Student: How does an antibody grip a site where greasy side chains lie among amides and charged groups, which are costly to take out of water? The target is the ascorbate-specific PTS system EIIA component from Mycoplasma.

Target sequence: MLFKKELIDYIDKKVDSWEQGVEIASQLLIQNGYVDNSYPKEIIKITKQNGPYYIVAPKIALLHLTPKPEWKENVISLTVFKEPIIFKNESRYHVNFCLALLAKDNSSHIDILQKFALLFNNQEFIEQLEKIKNKKDLELVLEKYDK

Starting Fv: VH: EVQLVESGGGLVQPGGSLRLSCAASGFYFQIFDMNWVRQAPGKGLEWVGEIRNKREKYTTHYAESVKGRFTISRDDSKNSLYLQMNSLKTEDTAVYYCARTANKIFYRILEALTGSPWGQGTTVTVSS VL: DIVMTQTPLSLSVTPGQPASISCKSSQSVVDEFEYNFLNWVLQKPGQSPQRLIYEASFRDSGVPDRFSGSGSGTDFTLKISRVEAEDVGVYYCMQSLRPLTFGQGTKLEIK

Here is the predicted structure of the unmutated complex.
């Protein structure tokens, strides 16, 4: 099982900017005490310098940073945006499924990434995610597919 | 730990057949494309062929030098890759390696964080 | 097929000196997300190949920082800032966009 119930959310409102999207997608980690506001700020800084390096597939982003000494555990969150975050005009830069990864070191998070790849490479799961309308629907889809 | 272990090599006469196996462990085999790569004595690395993952319907592709003679298959339930070699020629003499590649989806994540192991290889000698 | 061309094919280096290996592809090895499907592989004498560099410039775990990769698209370079005796072997560039193809190899020796 990849996702804890307190680390998933559904955002029904349209974001005003991609920066706001990154800030909102980071809130689950911040509100649960894993990181502070420097996490989304650093991601935004790198995005301005290097582009949205964390867009890993159509509609899917995996926010991440180089591990820091103060990070004690590997954690992943999922924020689903009804209206996509638009990083650039081209459709390949539109993101509905925004994950945020906290890695405590360069190696121990590999299991999380393999579980992510297995789950999000499942076409049936993606089709069900595209149909959700609220957080409850998200919970039900994850109960079925996130084993 | 991620491992690939090749087996099934041996001595065979020209025109003969041989079946190689590659056992994978320590990773989710089904999300990766798999390849056979060979190295003739004193020569460089040569790609033999590939078999793609389940999402890409296990499509296969072969180097021209082996097309029609070699067949790649996989069994995801056994984490295993196979190479059936028919009509063997002396120029097929080589050490054979299996190698995985990340599928195009999630390439950066999978390449960065799962490594790219090579096994010890298995030796095929085609000689009278 | 994407042809990979390495230069030089052989390199003899005094210990402590730098080395540089060029790899050119016949076609771009970059996808629509600007990922370079370019790897560097070292085969030490009597050993199986091992990956040193992925995505043109990222070192695998355990690879010394004296190894660095650069380039994009069709032109790539592997540099060793200070060659050590343990660096002896054959270096291959490899593209994985599809199908897999390898450069001819560059044999690195200590003189």
């Amino acid at each position: 099982m990849l996702f804890k119930k307190e680390l998933i959310d559904y955002i029904d409102k349209k974001v005003d900017s991609w920066e706001q999207g990154v800030e909102i997608a980071s809130q689950l980690l911040i509100q649960n005490g894993y990181v502070d506001n420097s996490y989304p700020k650093e991601i935004i800084k790198i995005t301005k310098q290097n582009g949205p390096y964390y867009i890993v597939a159509p509609k899917i982003a995996l926010l991440h940073l180089t591990p820091k000494p103060e990070w004690k555990e590997n954690v992943i969150s999922l924020t689903v945006f009804k209206e996509p975050i638009i990083f650039k005009n081209e459709s390949r830069y539109h993101v509905n499924f925004c994950l945020a990864l906290l890695a405590k070191d360069n190696s121990s998070h590999i299991d999380i990434l393999q579980k992510f790849a297995l789950l999000f490479n499942n076409q049936e799961f993606i089709e069900q995610l595209e149909k959700i309308k609220n957080k409850k629907d998200l919970e039900l889809v994850l109960e079925k597919y996130d084993k | 730990e991620v491992q690939l272990v090749e087996s099934g090599g041996g001595l065979v006469q020209p025109g003969g057949s041989l079946r190689l196996s590659c056992a994978a462990s320590g990773f989710y085999f089904q999300i990766f494309d798999m390849n056979w790569v060979r190295q003739a004595p004193g020569k460089g690395l040569e790609w033999v062929g590939e078999i793609r993952n389940k999402r890409e319907k296990y499509t296969t592709h072969y180097a021209e030098s082996v097309k029609g003679r070699f067949t790649i298959s996989r069994d995801d339930s056994k984490n295993s890759l196979y190479l059936q070699m028919n009509s063997l020629k002396t120029e097929d003499t080589a050490v054979y390696y299996c190698a995985r590649t990340a599928n195009k989806i999630f390439y950066r994540i999978l390449e960065a964080l799962t490594g790219s192991p090579w096994g010890q290889g298995t030796t095929v000698t085609v000689s009278s | 097929d994407i042809v990979m061309t390495q230069t030089p094919l052989s390199l003899s280096v005094t210990p402590g000196q730098p080395a540089s290996i060029s790899c050119k592809s016949s076609q771009s090895v970059v996808d629509e997300f600007e990922y370079n499907f370019l790897n560097w592989v070292l085969q030490k004498p009597g050993q199986s190949p091992q990956r040193l560099i992925y995505e043109a410039s990222f070192r695998d775990s355990g690879v010394p920082d004296r190894f660095s990769g650069s380039g994009s698209g069709t032109d790539f370079t592997l540099k060793i800032s200070r060659v050590e005796a343990e660096d002896v072997g054959v270096y291959y560039c490899m593209q994985s966009l599809r199908p897999l193809t390898f450069g001819q190899g560059t044999k690195l020796e200590i003189k």

Tutor: It has to cover nonpolar surface without stranding polar groups. Every complex here is a computed model, so the binding outcomes are predictions too, not measurements. H: and L: mark the antibody's heavy and light chains, unprefixed residues are the target's, and numbering is sequential along each chain.

Student: What comes of H:p.Tyr28Asn/H:p.Leu110Ala?

Tutor: It scores below the starting design, which remains the incumbent. H:Tyr28, in CDR-H1, lies against helical Gln114, Lys115 and Leu118, whereas H:Leu110, in CDR-H3, only grazes Ala117. Losing the broad ring may be the cost, but the mutations come together and the variant cannot be placed reliably.

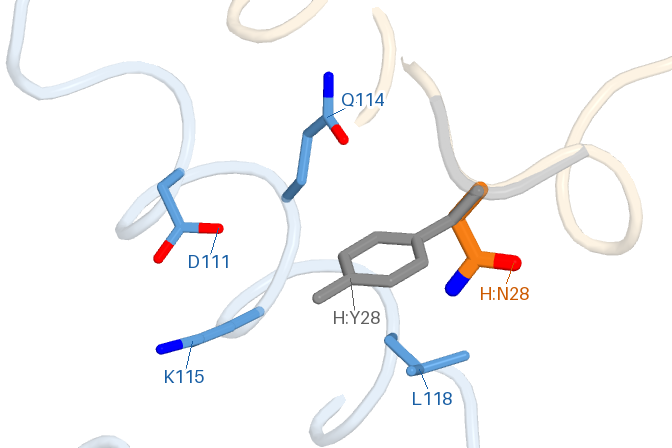
H:p.Tyr28Asn is overlaid on the earlier pose near Gln114, Lys115 and Leu118, with the old side chain gray, the new orange and target residues blue. Here and below, any dashes link polar atoms that lie close in one sampled model; the text follows the consensus of the predictions, so the two can differ.

Student: And H:p.Ile109Leu?

Tutor: That scores far above the start and becomes the incumbent. This CDR-H3 side chain leaves Val56 and Leu62 for Leu113, Phe116 and Ala117. Moving the branch one carbon outward probably fits that nonpolar helix face better. Meanwhile H:Arg55, in CDR-H2, trades a hydrogen bond to Asn121 for one to the Phe120 backbone.

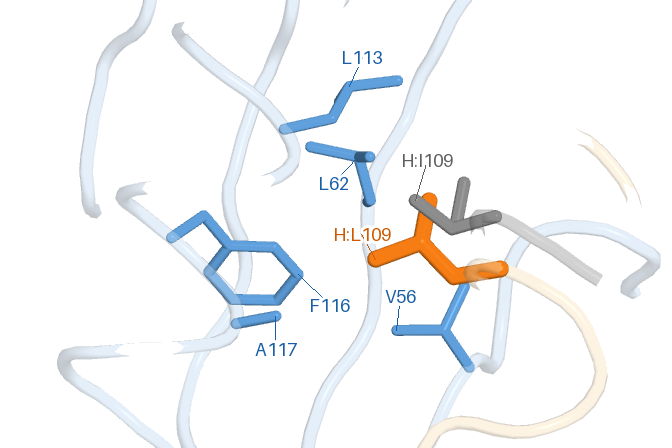
H:p.Ile109Leu is shown with Val56, Leu62, Leu113, Phe116 and Ala117.

Student: What about the opposite swap nearby, H:p.Leu113Ile?

Tutor: It scores about level with the incumbent and is not kept. Isoleucine retains the contact with the target's Leu113 and adds Ile110, so an extra contact need not improve predicted binding.

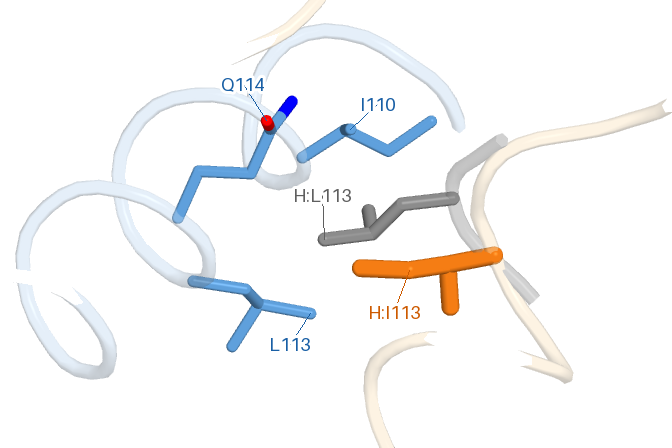
H:p.Leu113Ile appears beside Ile110, Leu113 and Gln114.

Student: How does H:p.Ile105Arg fare?

Tutor: It scores below the incumbent. In CDR-H3, isoleucine skims Val56, Ala57, Pro58 and Asn121; arginine reaches toward Ile60, Phe120 and Ile126 without settling against them. Its charge may be unwelcome there. L:Glu34 gains a salt bridge with Arg92, but H:Arg55 loses its bond to Phe120.

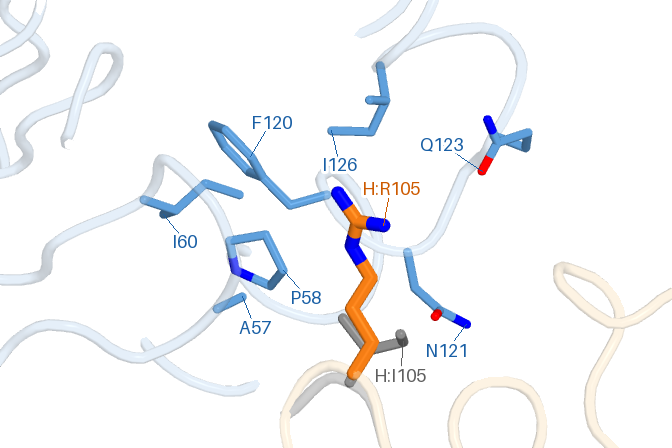
H:p.Ile105Arg is drawn with Ala57, Ile60, Phe120 and Ile126.

Student: What happens with H:p.Ile31Trp/L:p.Phe33Glu?

Tutor: The pair scores far below the incumbent, with no dependable pose. H:Ile31, in CDR-H1, rests on Ala117 and Leu118, and L:Phe33, in CDR-L1, on Arg92. Tryptophan could crowd the helix, while glutamate gives up the ring against arginine; either might be responsible.

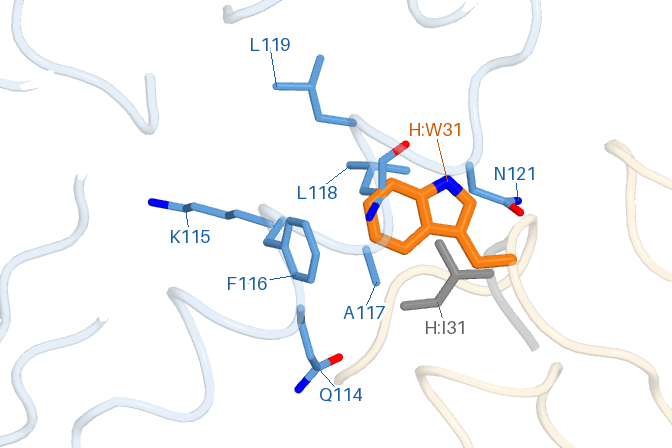
H:p.Ile31Trp is superimposed on the earlier pose near Ala117 and Leu118.

Student: And the round with H:p.Leu113Ile/L:p.Asn36Thr/L:p.Phe58Asn?

Tutor: This scores above the incumbent, and all three mutations carry forward. H:Ile113 now meets Gln114 instead of Leu113. The light-chain positions, in CDR-L1 and CDR-L2, make no lasting target contact before or after. Since the heavy-chain mutation alone is neutral, they presumably contribute, though the contacts do not show how.

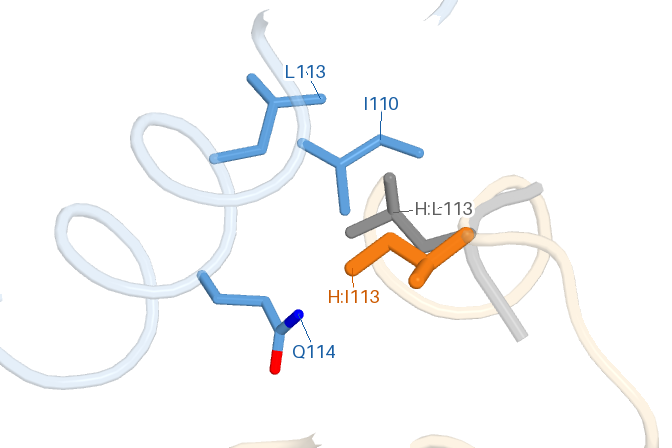
H:p.Leu113Ile is shown near Ile110, Leu113 and Gln114.

Student: Where does H:p.Asn103Tyr/H:p.Ile105Leu/H:p.Leu109Phe land?

Tutor: It scores far below the incumbent. H:Asn103 and H:Ile105 touch the target only lightly, while H:Leu109 sits against Leu113 and Phe116. Two new rings might overfill the space around CDR-H3, but there is no trustworthy pose to confirm it.

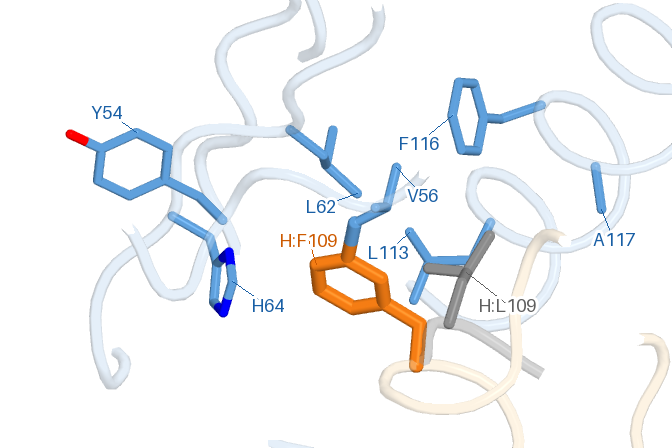
H:p.Leu109Phe appears among Val56, Leu62, Leu113 and Phe116.

Student: What does H:p.Phe106His/L:p.Glu32Tyr do?

Tutor: It also scores far below. H:Phe106, in CDR-H3, nestles among Ala57, Ile60, Phe116, Phe120 and Asn121; histidine lies on Val56 and Ala117 instead, and H:Leu109 loses Phe116. L:Tyr32 meets Arg92 more fully than glutamate does. The smaller, more polar histidine likely suits the hydrophobic cluster poorly, although its effect is not isolated.

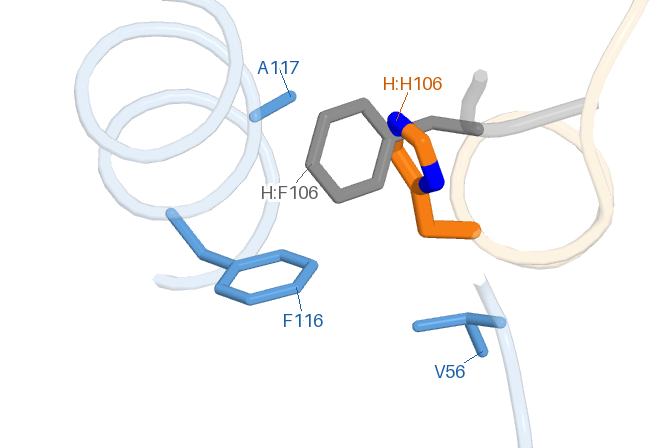
H:p.Phe106His is shown near Val56, Phe116 and Ala117, with the old binder overlaid on the new pose.

Student: And H:p.Phe106Arg by itself?

Tutor: That mutation scores far below the incumbent and yields no reliable pose. Here the loss belongs to one position, plausibly because a flexible, charged side chain cannot replace a ring beside Ile60, Phe116 and Phe120.

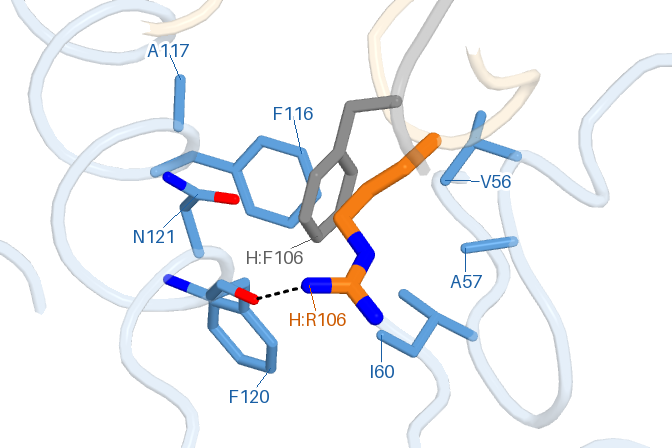
H:p.Phe106Arg is drawn with Ala57, Ile60, Phe116 and Phe120.

Student: How about H:p.Ile105Pro/L:p.Phe33Tyr?

Tutor: Together they score far below the incumbent. Locally little changes: proline still brushes Val56 and Ala57, and tyrosine stays on Arg92. Elsewhere, H:Leu109 exchanges Leu113 for Leu62, H:Tyr28 loses Lys115, and H:Arg55 loses its bond to Phe120. Proline may reshape CDR-H3, but tyrosine could share the blame.

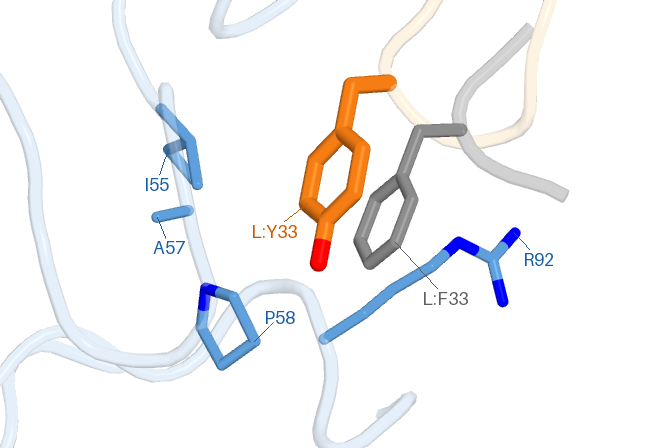
L:p.Phe33Tyr appears with Ile55, Ala57, Pro58 and Arg92.

Student: What follows from H:p.Asn103Gly?

Tutor: The variant scores below the incumbent. A faint contact with Asn121 disappears, while H:Phe106 adds Val56 and Ala117, and H:Leu109 adds Leu62. Glycine may loosen the loop that presents those side chains.

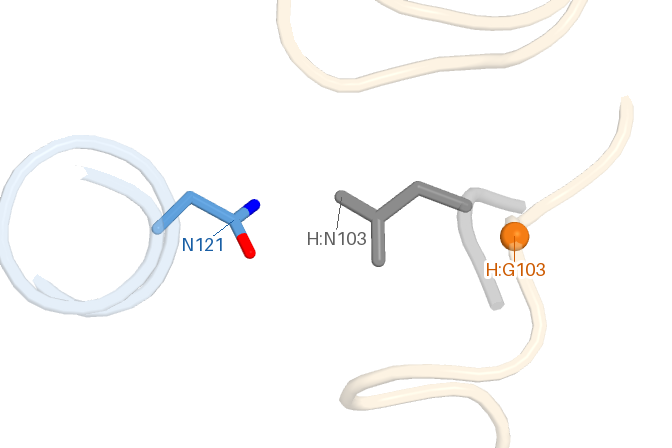
H:p.Asn103Gly is shown beside Asn121.

Student: And H:p.Phe27Leu, in CDR-H1?

Tutor: This scores below the incumbent too. Either residue only grazes Gln114, yet other contacts shift: H:Ile31 loses Ala117, H:Phe106 swaps Ile60 for Ala117, and H:Arg55 bonds to Asn121 instead of Phe120. The ring perhaps supports the antibody's own loop shape.

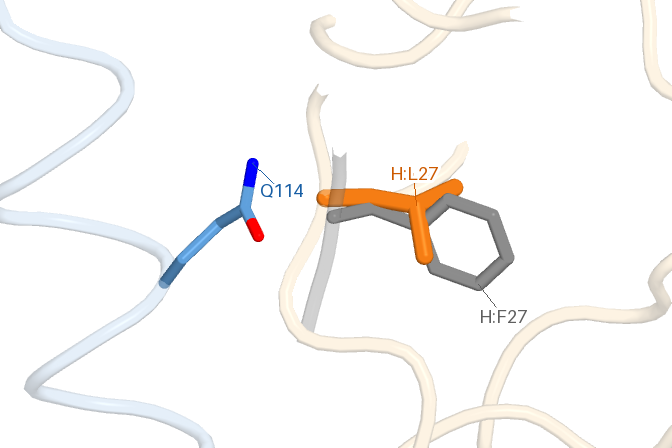
H:p.Phe27Leu is drawn near Gln114.

Student: How does H:p.Asn103Gly/H:p.Leu109Arg/L:p.Phe33Trp compare?

Tutor: It scores far below the incumbent, and its placement is uncertain. The glycine is already unfavorable alone. Putting a charge where leucine meets Leu113 and Phe116 probably adds to the cost, and the effect of a larger ring at Arg92 cannot be separated out.

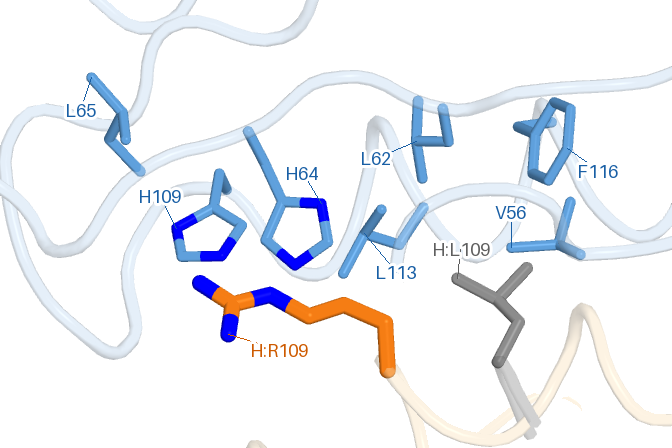
H:p.Leu109Arg appears among Val56, Leu62, Leu113 and Phe116.

Student: What of H:p.Phe27Glu/H:p.Gln30Val?

Tutor: That pair scores far below the incumbent. H:Glu27 loses the light touch on Gln114, and the shorter H:Val30 only just reaches Leu118, where glutamine rests. H:Tyr28 loses Lys115, although H:Asn103 gains a hydrogen bond to Asn121. CDR-H1 seems to sit less well along the helix.

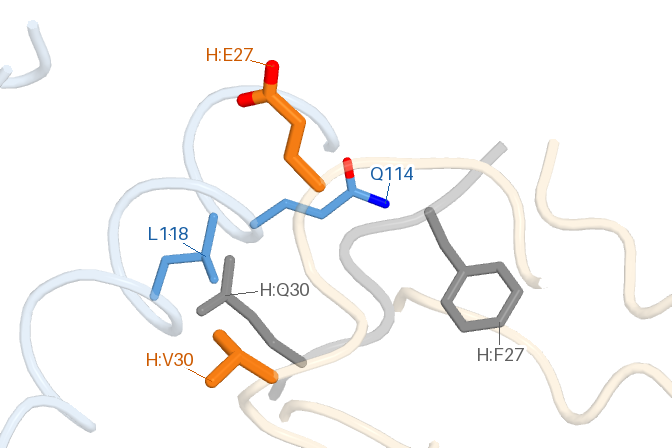
H:p.Phe27Glu/H:p.Gln30Val is shown with Gln114 and Leu118.

Student: And H:p.Ile31Tyr/H:p.Phe106Tyr/L:p.Phe33Asp?

Tutor: It scores far below the incumbent, without a convincing pose. The mutations alter contacts with the helix around Leu118, the Phe116 and Phe120 cluster, and Arg92 at once. Burying a hydroxyl in that cluster could be costly, but no single cause is established.

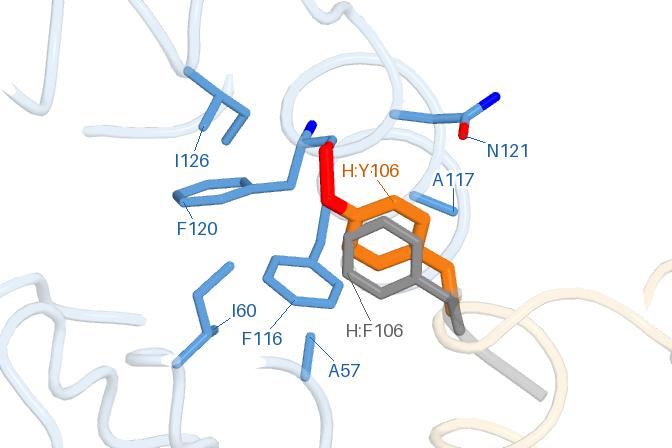
H:p.Phe106Tyr is drawn among Ala57, Ile60, Phe116 and Phe120.

Student: What does L:p.Phe33Met/L:p.Arg98Glu give?

Tutor: It scores above the incumbent and replaces it. Methionine keeps phenylalanine's contact with Arg92, so a ring is not required there. L:Glu98, in CDR-L3, has no persistent target contact, like the arginine it replaces. A more negative light chain may suit Arg92, but neither mutation can be credited alone.

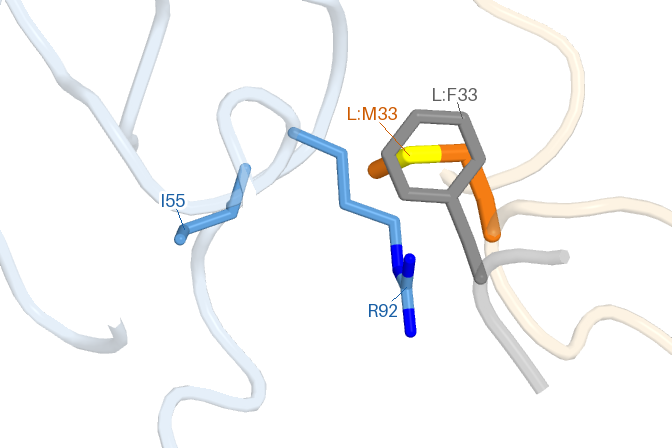
L:p.Phe33Met appears beside Ile55 and Arg92.

Student: Which design is best overall?

Tutor: That one, carrying H:p.Ile109Leu/H:p.Leu113Ile/L:p.Phe33Met/L:p.Asn36Thr/L:p.Phe58Asn/L:p.Arg98Glu. It scores far above the start, with a confidently predicted interface.

Final Fv: VH: EVQLVESGGGLVQPGGSLRLSCAASGFYFQIFDMNWVRQAPGKGLEWVGEIRNKREKYTTHYAESVKGRFTISRDDSKNSLYLQMNSLKTEDTAVYYCARTANKIFYRLLEAITGSPWGQGTTVTVSS VL: DIVMTQTPLSLSVTPGQPASISCKSSQSVVDEMEYTFLNWVLQKPGQSPQRLIYEASNRDSGVPDRFSGSGSGTDFTLKISRVEAEDVGVYYCMQSLEPLTFGQGTKLEIK

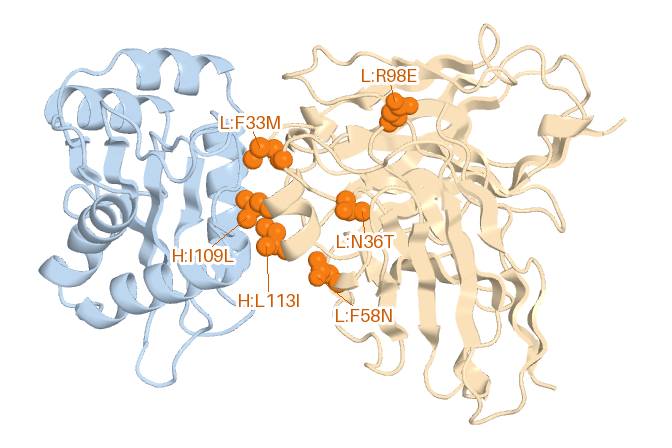
The whole final complex shows the target in pale blue, the binder in pale orange and side chains differing from the start as orange spheres.

Student: So what does this target want from a binder?

Tutor: The predictions favor a nonpolar CDR-H3 center: H:Phe106 among Ile60, Phe116 and Phe120, H:Leu109 rather than isoleucine against Phe116, and leucine or isoleucine at H:113. H:Tyr28, H:Gln30 and H:Ile31 cover the helix around Leu118. Polar partners complete the final model, with H:Tyr28 hydrogen-bonding to Asp111 and H:Arg55 to the Phe120 backbone. The loop residue Arg92 receives L:Met33 packing, an L:Glu32 backbone hydrogen bond and an L:Glu34 salt bridge.

They also favor keeping H:Phe27 and H:Asn103, despite their slight contacts, and avoiding arginine at H:105 or H:106. Bulky rings at H:31, proline at H:105 and a ring or charge at H:109 look unfavorable too, though that evidence comes only from combined mutations.